# Fitting a minibinder to the helical face of RelE

The surface covered by this binder centred on one helix of the bacterial toxin RelE, where hydrophobic side chains lay among glutamates, and extended over a neighbouring strand, a second helix and a loop. The binder, a 90-residue miniprotein, met it mainly through its own first and fourth helices.

Target sequence: MKLIFDPRAEKFLDKIRDKERTKVFEYILLFEEYGFELDNRYLKKVTKNIWELRPKNIRLFFIKRATNYLIVHAMYKKSQKITKKTLKLLEKRIKSYL

Starting binder: QISFSEFYEIFREAFREFKAFVRQNGFDPRDYRGDEDDFLDHDELYDEFVSLFSAFFPRGFGHNPTNEEQAEEFAKSFISRFFYFFEHRR

Co-folded model of the target and the binder:
Amino acid sequence: MKLIFDPRAEKFLDKIRDKERTKVFEYILLFEEYGFELDNRYLKKVTKNIWELRPKNIRLFFIKRATNYLIVHAMYKKSQKITKKTLKLLEKRIKSYL
Amino acid sequence: QISFSEFYEIFREAFREFKAFVRQNGFDPRDYRGDEDDFLDHDELYDEFVSLFSAFFPRGFGHNPTNEEQAEEFAKSFISRFFYFFEHRR
């Protein structure tokens, strides 16, 4: 299944350093190939509907849709646990796609 | 300069060609035994990956025309992980 990017997430990915973007792309290709077989070094569940890819110091949050995955948000890692602020942002953004 | 999503679409197509090359030349993922050193020593895999993807790195990720070095660095990192997870699927 193909990945689709929220414009705000894409804007973030366009601004990061070249080496960071390359690592993000590597993890996206690995996910496209192996999906949820990836272990927790690469992929973690955030909530029942939200997943995160973890390329180094960057986090990509996504949901599964009928025919694609939607990357709803991309950011630099702030802490080992996702913050309540980030969770609220994710939930609000996902609602706009429903 | 193209956006991340535009680069992603182009690279997905090149990656399909790379996987076909792997199968056609006896590097069928189903035949690998999980020896990571074998993956890293396969110059033919690195050369093909670099050949397929080097044209895309300058256009998608940087403002400088990227050299072969960036494509090789990506190839080394990605190929070893790609075959590592393939081997551990079974």

Every structure and outcome here came from computation, with nothing measured in an assay. Each round made substitutions in the best design so far.

## Helix 1 and the hydrophobic centre

Round 1 combined F4Q and F78I. Modelled in complex with the target, the variant was seemingly a far weaker binder. The binder's F4 had nestled among RelE's F5, L13, R21, V24, F25 and I28, while F78, on binder helix 4, had rested against RelE's E26, L29 and L30. The variant had no reliable bound arrangement. Lost hydrophobic packing was a likely cause, though neither substitution could be blamed alone.

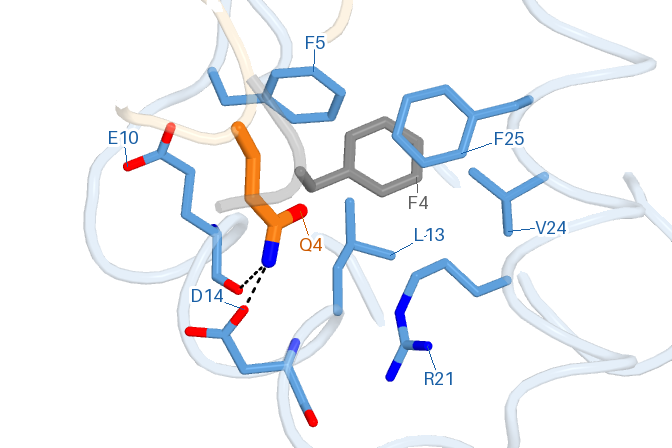
F4Q beside target F5, L13, V24 and F25, with the old side chain gray, the new one orange and target residues blue. Only one of the repeated predictions is pictured each time, with dashes for its possible hydrogen bonds; the text follows the consensus of the predictions, so the two can differ.

Round 2 put F7L into helix 1, and RelE was predicted to find the binder an essentially unchanged partner. Leucine touched target F25 just as phenylalanine had, suggesting that this contact did not require a ring, although binder Y8 and F61 both slipped off that residue. The substitution was not kept.

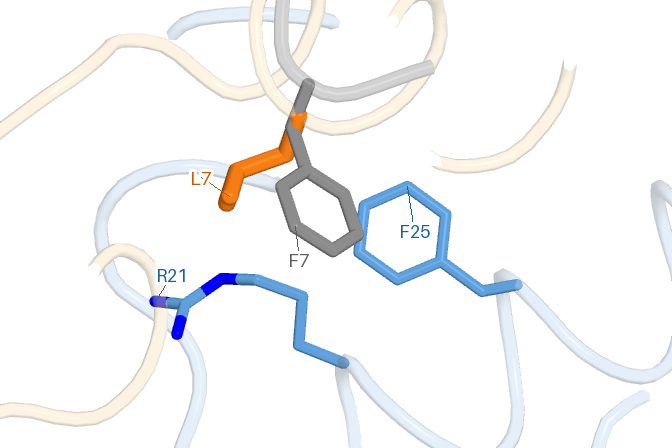
F7L near target R21 and F25.

Round 3 paired F7I with Y8L, and honestly, the mutant looked like an improvement in predicted binding. Binder I7 still met target F25. L8 gave up the tyrosine's hydrogen bonds to RelE's L3 backbone and E32, but stayed against RelE's F5, F25 and I28. Binder R12 now bonded to that L3 backbone, and binder F15 reached target E33. Perhaps the smaller leucine made room for the arginine, though the two substitutions were not separated. Both were carried forward.

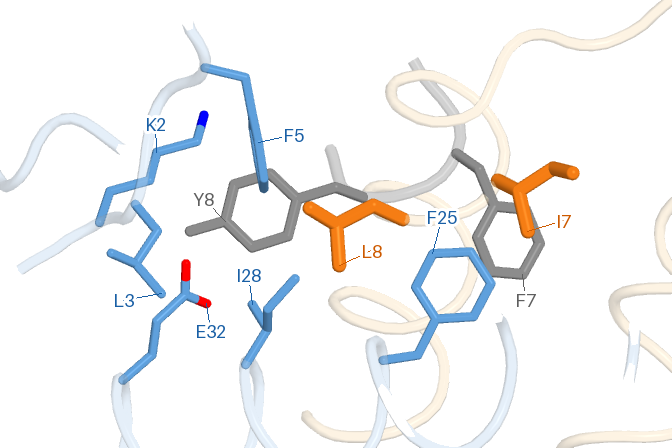
Y8L and F7I with target L3, F5, F25, I28 and E32.

Round 4 tried R12A, which in this model appeared to leave the binder far worse at binding RelE. The helix 1 arginine had formed a salt bridge with target E32 as well as its bond to the L3 backbone. Alanine can do neither, and the complex could no longer be placed with confidence. Those links apparently outweighed any repulsion from RelE's nearby K2, and R12 stayed.

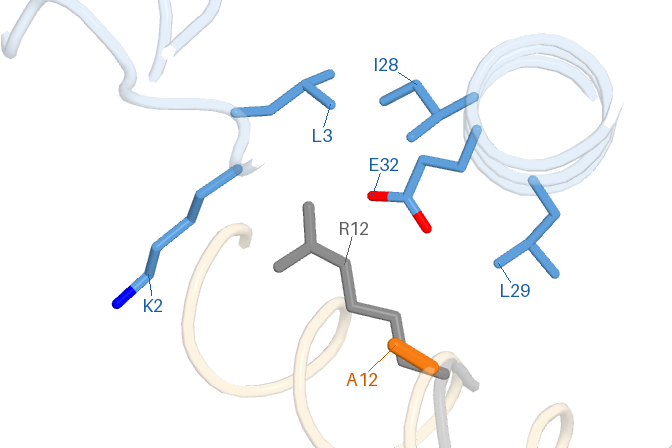
R12A facing target K2, L3 and E32.

## Where helices 1 and 4 flank the target helix

Round 5 brought F15I and R81M. Against the best design so far, the variant lost on predicted affinity and was dropped. On helix 1, I15 kept target L29 but no longer reached E33. On helix 4, methionine preserved the arginine's packing against target L30 and Y42, but not its salt bridge to E26 or hydrogen bond to Y42. The losses on either helix could have mattered.

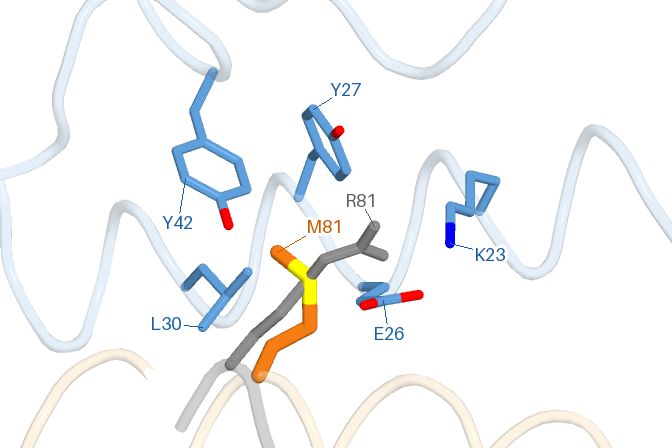
R81M among target K23, E26, L30 and Y42.

Round 6 changed helix 4 with F85L and H88R, and the modelled variant seemed a weaker binder. Binder F85 had spanned RelE's Y34, L38 and Y42, whereas leucine reached only Y34. Position 88 merely grazed the target, at E37 before and D39 afterwards, so reduced coverage at 85 seemed the likelier explanation. Neither was kept.

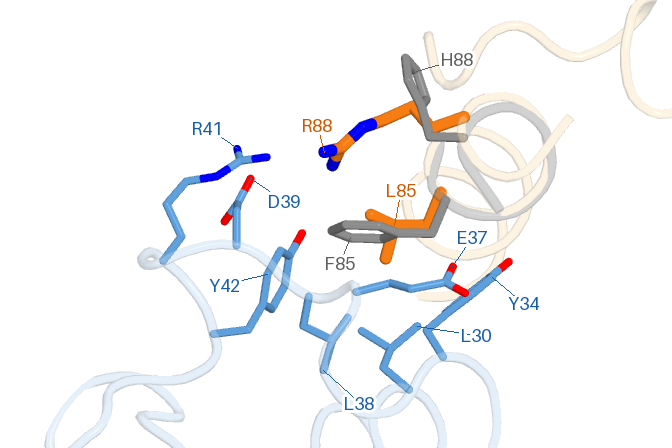
F85L and H88R alongside target Y34, E37, L38, D39 and Y42.

With round 7's R12I and K19D engineered into helix 1, RelE was expected to find the binder a far looser partner. The original residues had formed salt bridges with target E32 and E33. The pair removed both positive charges and put an acid near those glutamates, which plausibly explained why no dependable complex emerged. It was discarded.

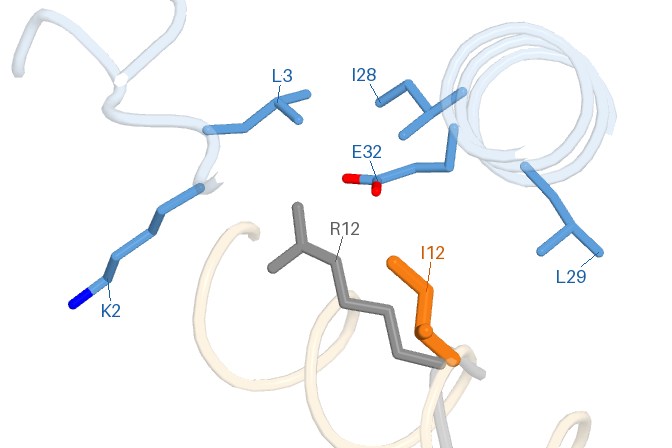
R12I near target K2, L3 and E32.

Round 8's mutant, F11V with F82I, looked like a step backward in the prediction and was set aside. On helix 1, valine retained the contacts with target F25 and L29. On helix 4, F82 had lain against target E33 and Y34, with a backbone hydrogen bond to the latter, while isoleucine only brushed L30 and Y34. Binder F86 lost its bond to Y34 too. This pointed toward position 82 without clearing position 11.

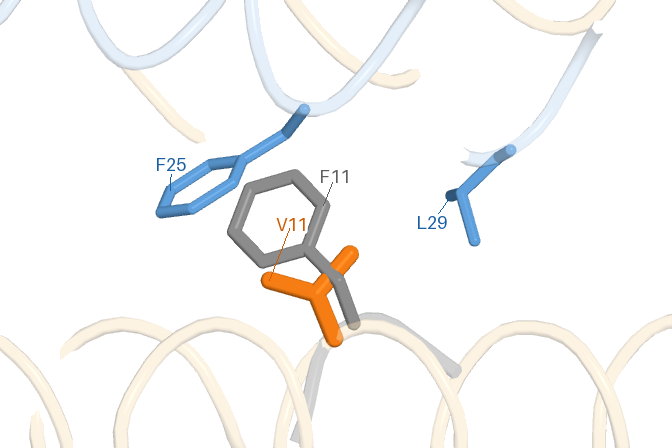
F11V against target F25 and L29.

Round 9 combined I7F and F78Y, which in the model left binding far worse. Binder position 7 still met target F25, and Y78 still met E26, L29 and L30, so the direct contacts did not explain the drop. Elsewhere, binder F15 lost target L29 and E33. A hydroxyl can be costly to bury and might have disturbed the packing, but F78Y was not tested alone. Both were dropped.

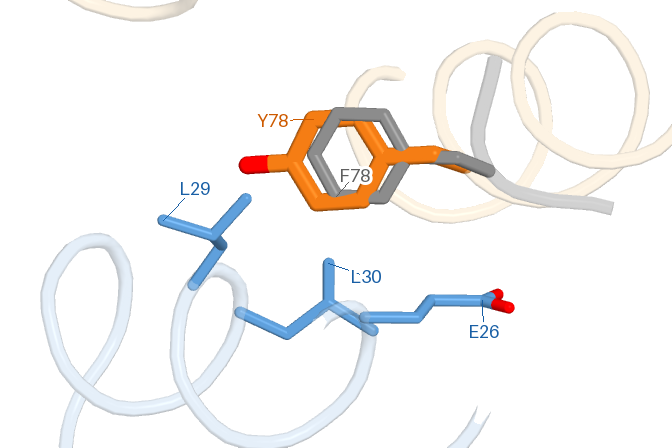
F78Y beside target E26, L29 and L30.

## Helix 4 and the neighbouring helix and loops

Round 10 introduced F56A and E73D, and the variant beat the best design so far on predicted affinity. Position 56, on binder helix 3, had no lasting target contact in either form. Shortening the helix 4 glutamate removed a salt bridge to RelE's K19, and binder F57 replaced F61 against target T22. These contacts offered no clear reason for the gain. Both substitutions were carried forward.

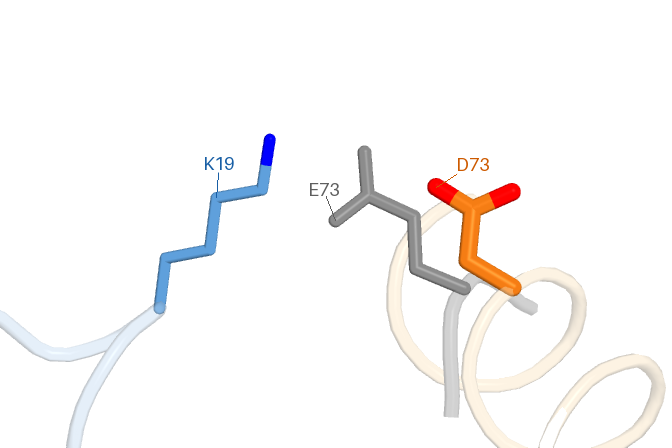
E73D and target K19.

Round 11's F82R and R89K variant, modelled with RelE, was seemingly a much weaker binder. Binder R82 kept contact with target Y34 and formed a salt bridge to E33. In the binder's terminal loop, K89 bridged to target E37, abandoning the arginine's hold on E33 and Y34. Binder F86 also lost its backbone bond to Y34. New charge pairs apparently could not replace the original fit, and the pair was rejected.

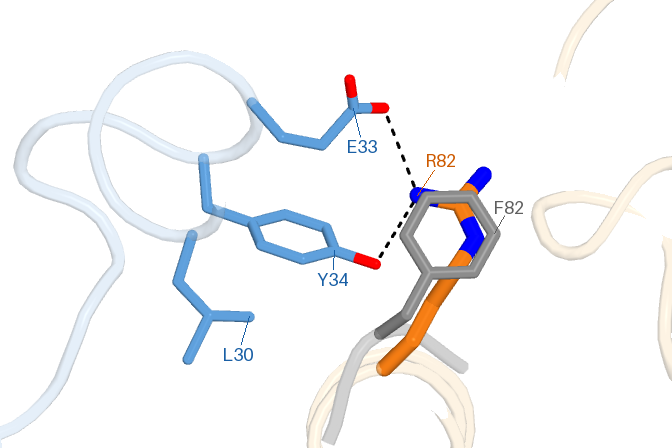
F82R with target L30, E33 and Y34.

Round 12 installed E9Y and F74N, predicted to give RelE a far looser partner. On helix 1, tyrosine forfeited the salt bridge to target K2. On helix 4, the small, polar asparagine touched target T22 but no longer E26, and hydrogen bonds from binder S77 to target E26 and binder R81 to target Y42 disappeared. Either site could have contributed, and neither substitution stayed.

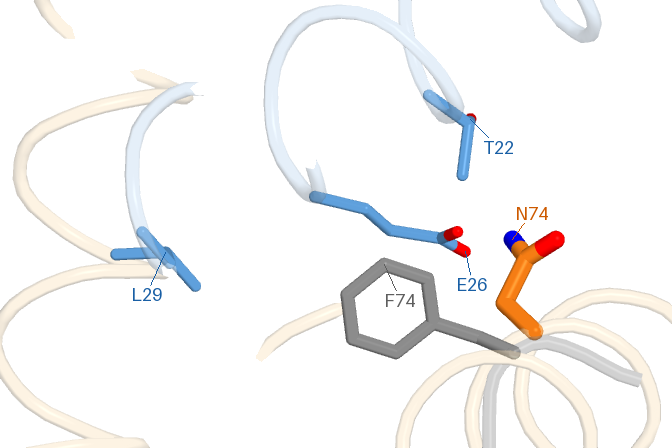
F74N near target T22, E26 and L29.

Round 13 tested F61Y, and frankly, the prediction looked like a wash. This binder loop residue stayed against target D18 and traded F25 for R21. Its contacts had shifted in several earlier rounds, consistent with an adaptable edge of the interface. Phenylalanine was retained.

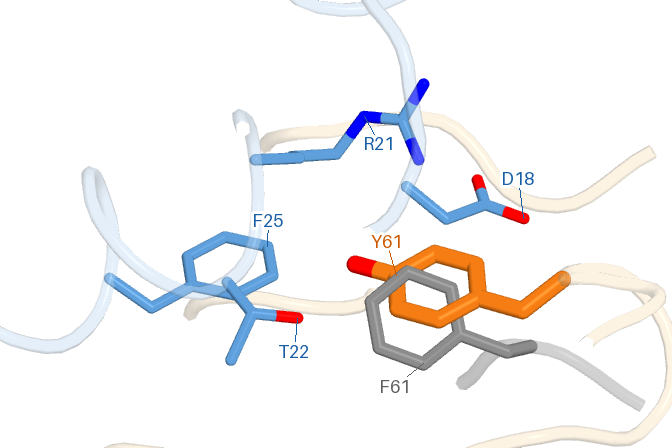
F61Y among target D18, R21, T22 and F25.

## The charged residues facing RelE's glutamates

Round 14 made I7V and R12Y, which in this model appeared to leave the binder far worse at binding. Valine still touched target F25. Tyrosine lay against target L29 and E32 and hydrogen-bonded to the latter, but lacked the arginine's salt bridge and its bond to RelE's L3 backbone. Together with the alanine and isoleucine variants, this suggested that position 12 needed arginine's charge and reach. Both substitutions were dropped.

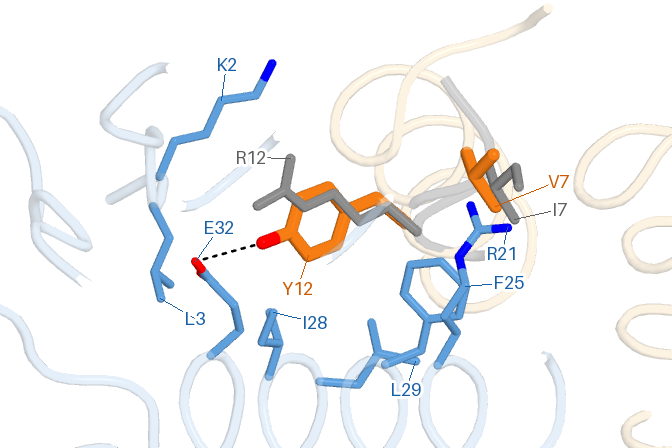
R12Y and I7V with target K2, L3, F25, L29 and E32.

Round 15 paired I7Y with K19H and lost to the best design so far on computed affinity. Binder Y7 added target R21 to its F25 contact, while H19 made a hydrogen bond to target E33 in place of a salt bridge. Histidine is mostly uncharged at neutral pH, so weaker attraction was one possible cause, and extra bulk at position 7 another. Neither was kept.

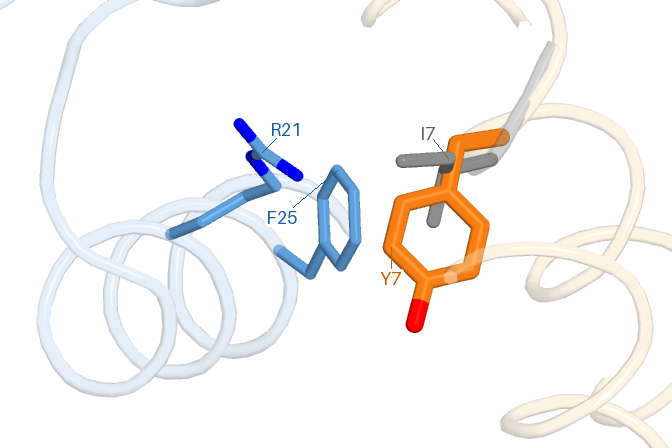
I7Y beside target R21 and F25.

Round 16 tried R81K on helix 4, and the modelled variant was seemingly a stronger binder. Lysine kept the salt bridge to target E26 and the packing against L30 and Y42, still close to RelE's positive K23. It lost the hydrogen bond to Y42 but now also lay against E26. Given the earlier methionine variant, a positive charge on a slimmer side chain may have suited this spot. R81K was carried forward.

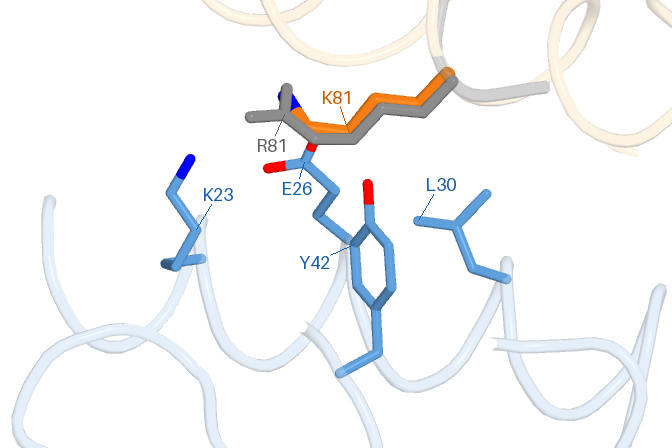
R81K among target K23, E26, L30 and Y42.

With F74T and R89E built in for round 17, RelE was expected to find the binder a much looser partner. Threonine only skimmed target T22, where the ring had covered both T22 and E26. Binder E89 lost the salt bridge to target E33 and the contact with Y34, and sat near the similarly charged E37. Lost packing and repulsion probably both played a part, and the pair was discarded.

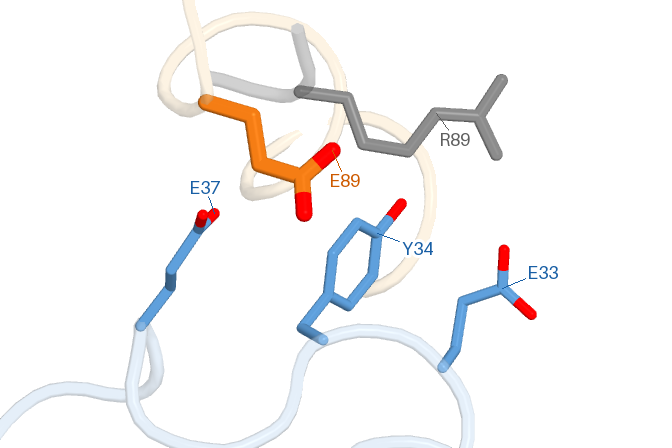
R89E near target E33, Y34 and E37.

## The pocket around binder position 4

Round 18 combined F4Y and Y84I, and the mutant looked like a step backward in predicted binding. Binder Y4 gained backbone-mediated hydrogen bonds with target E10, R21 and F25, but stopped packing against E10 and I28. On helix 4, I84 lost the tyrosine's glancing contact with target D39 and R41. The largely hydrophobic pocket may have accommodated a hydroxyl poorly, though position 84 could not be excluded. Neither was retained.

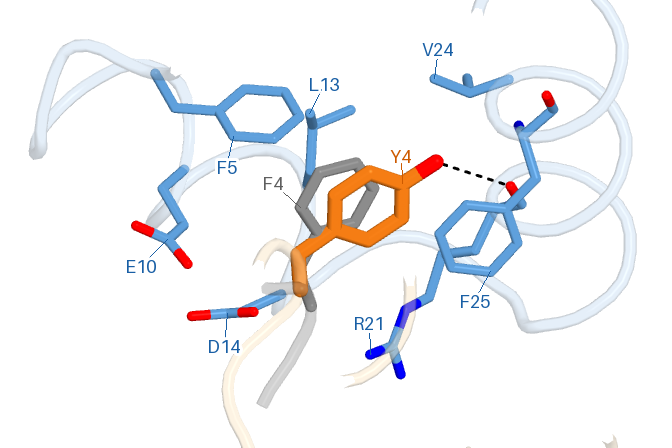
F4Y surrounded by target F5, E10, L13, R21, V24 and F25.

Round 19 used F4L and F82K, which in the model appeared to make binding far worse. Leucine stayed in the pocket but missed target V24 and I28, and its backbone bond moved from D14 to E10. Binder K82 held on to target Y34 but lost E33, while binder F86 again lost its bond to Y34. Both sites may have preferred a phenyl ring, and both kept it.

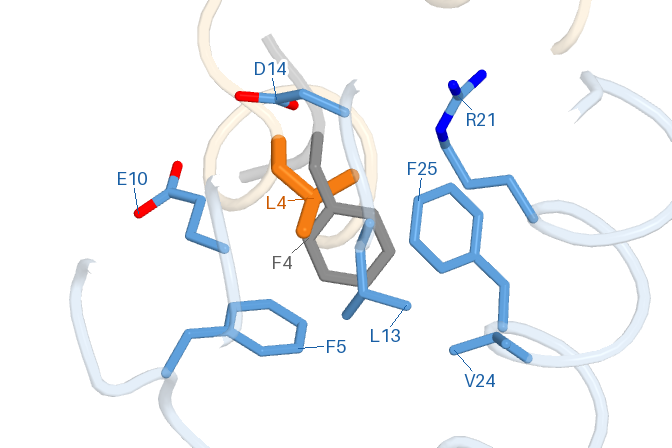
F4L with target F5, E10, L13, D14, V24 and F25.

## What RelE asks of a binder

The best design overall came from round 16 and carried F7I, Y8L, F56A, E73D and R81K. It was predicted to bind far better than the start, with a confidently modelled interface.

Final binder: QISFSEILEIFREAFREFKAFVRQNGFDPRDYRGDEDDFLDHDELYDEFVSLFSAAFPRGFGHNPTNEEQAEDFAKSFISKFFYFFEHRR

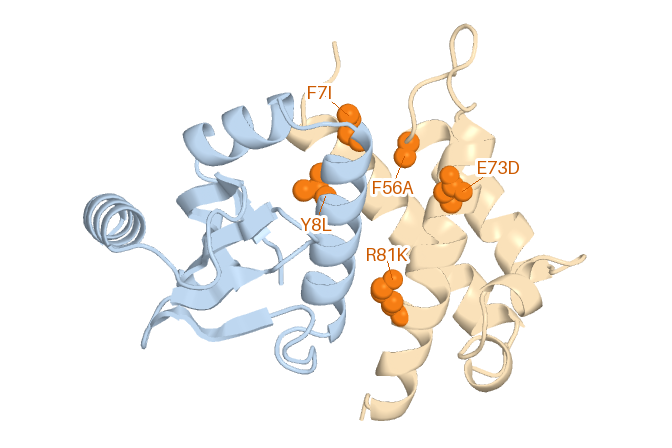
The whole final complex, with the target pale blue, the binder pale orange and side chains that differ from the start as orange spheres.

The predictions favored a hydrophobic centre on helix 1: phenylalanine at binder position 4 to fill RelE's pocket, isoleucine and leucine at 7 and 8 against target F25, and phenylalanines at 11 and 15 over target L29. On helix 4, they favored phenylalanines at 74, 78, 82 and 85, covering the target from T22 to Y42. These preferences came from paired substitutions, so each position's share remained uncertain.

Around that centre, they favored positive side chains facing RelE's glutamates. The clearest evidence, from single substitutions, supported binder R12 opposite target E32 and binder K81 opposite target E26. Paired substitutions also supported keeping binder K19 and R89 near target E33. The things to avoid were shrinking the packed rings of the final design or making them polar, and removing or reversing those positive charges. A new hydrogen bond or salt bridge was no guarantee of better predicted binding when the surrounding fit was lost.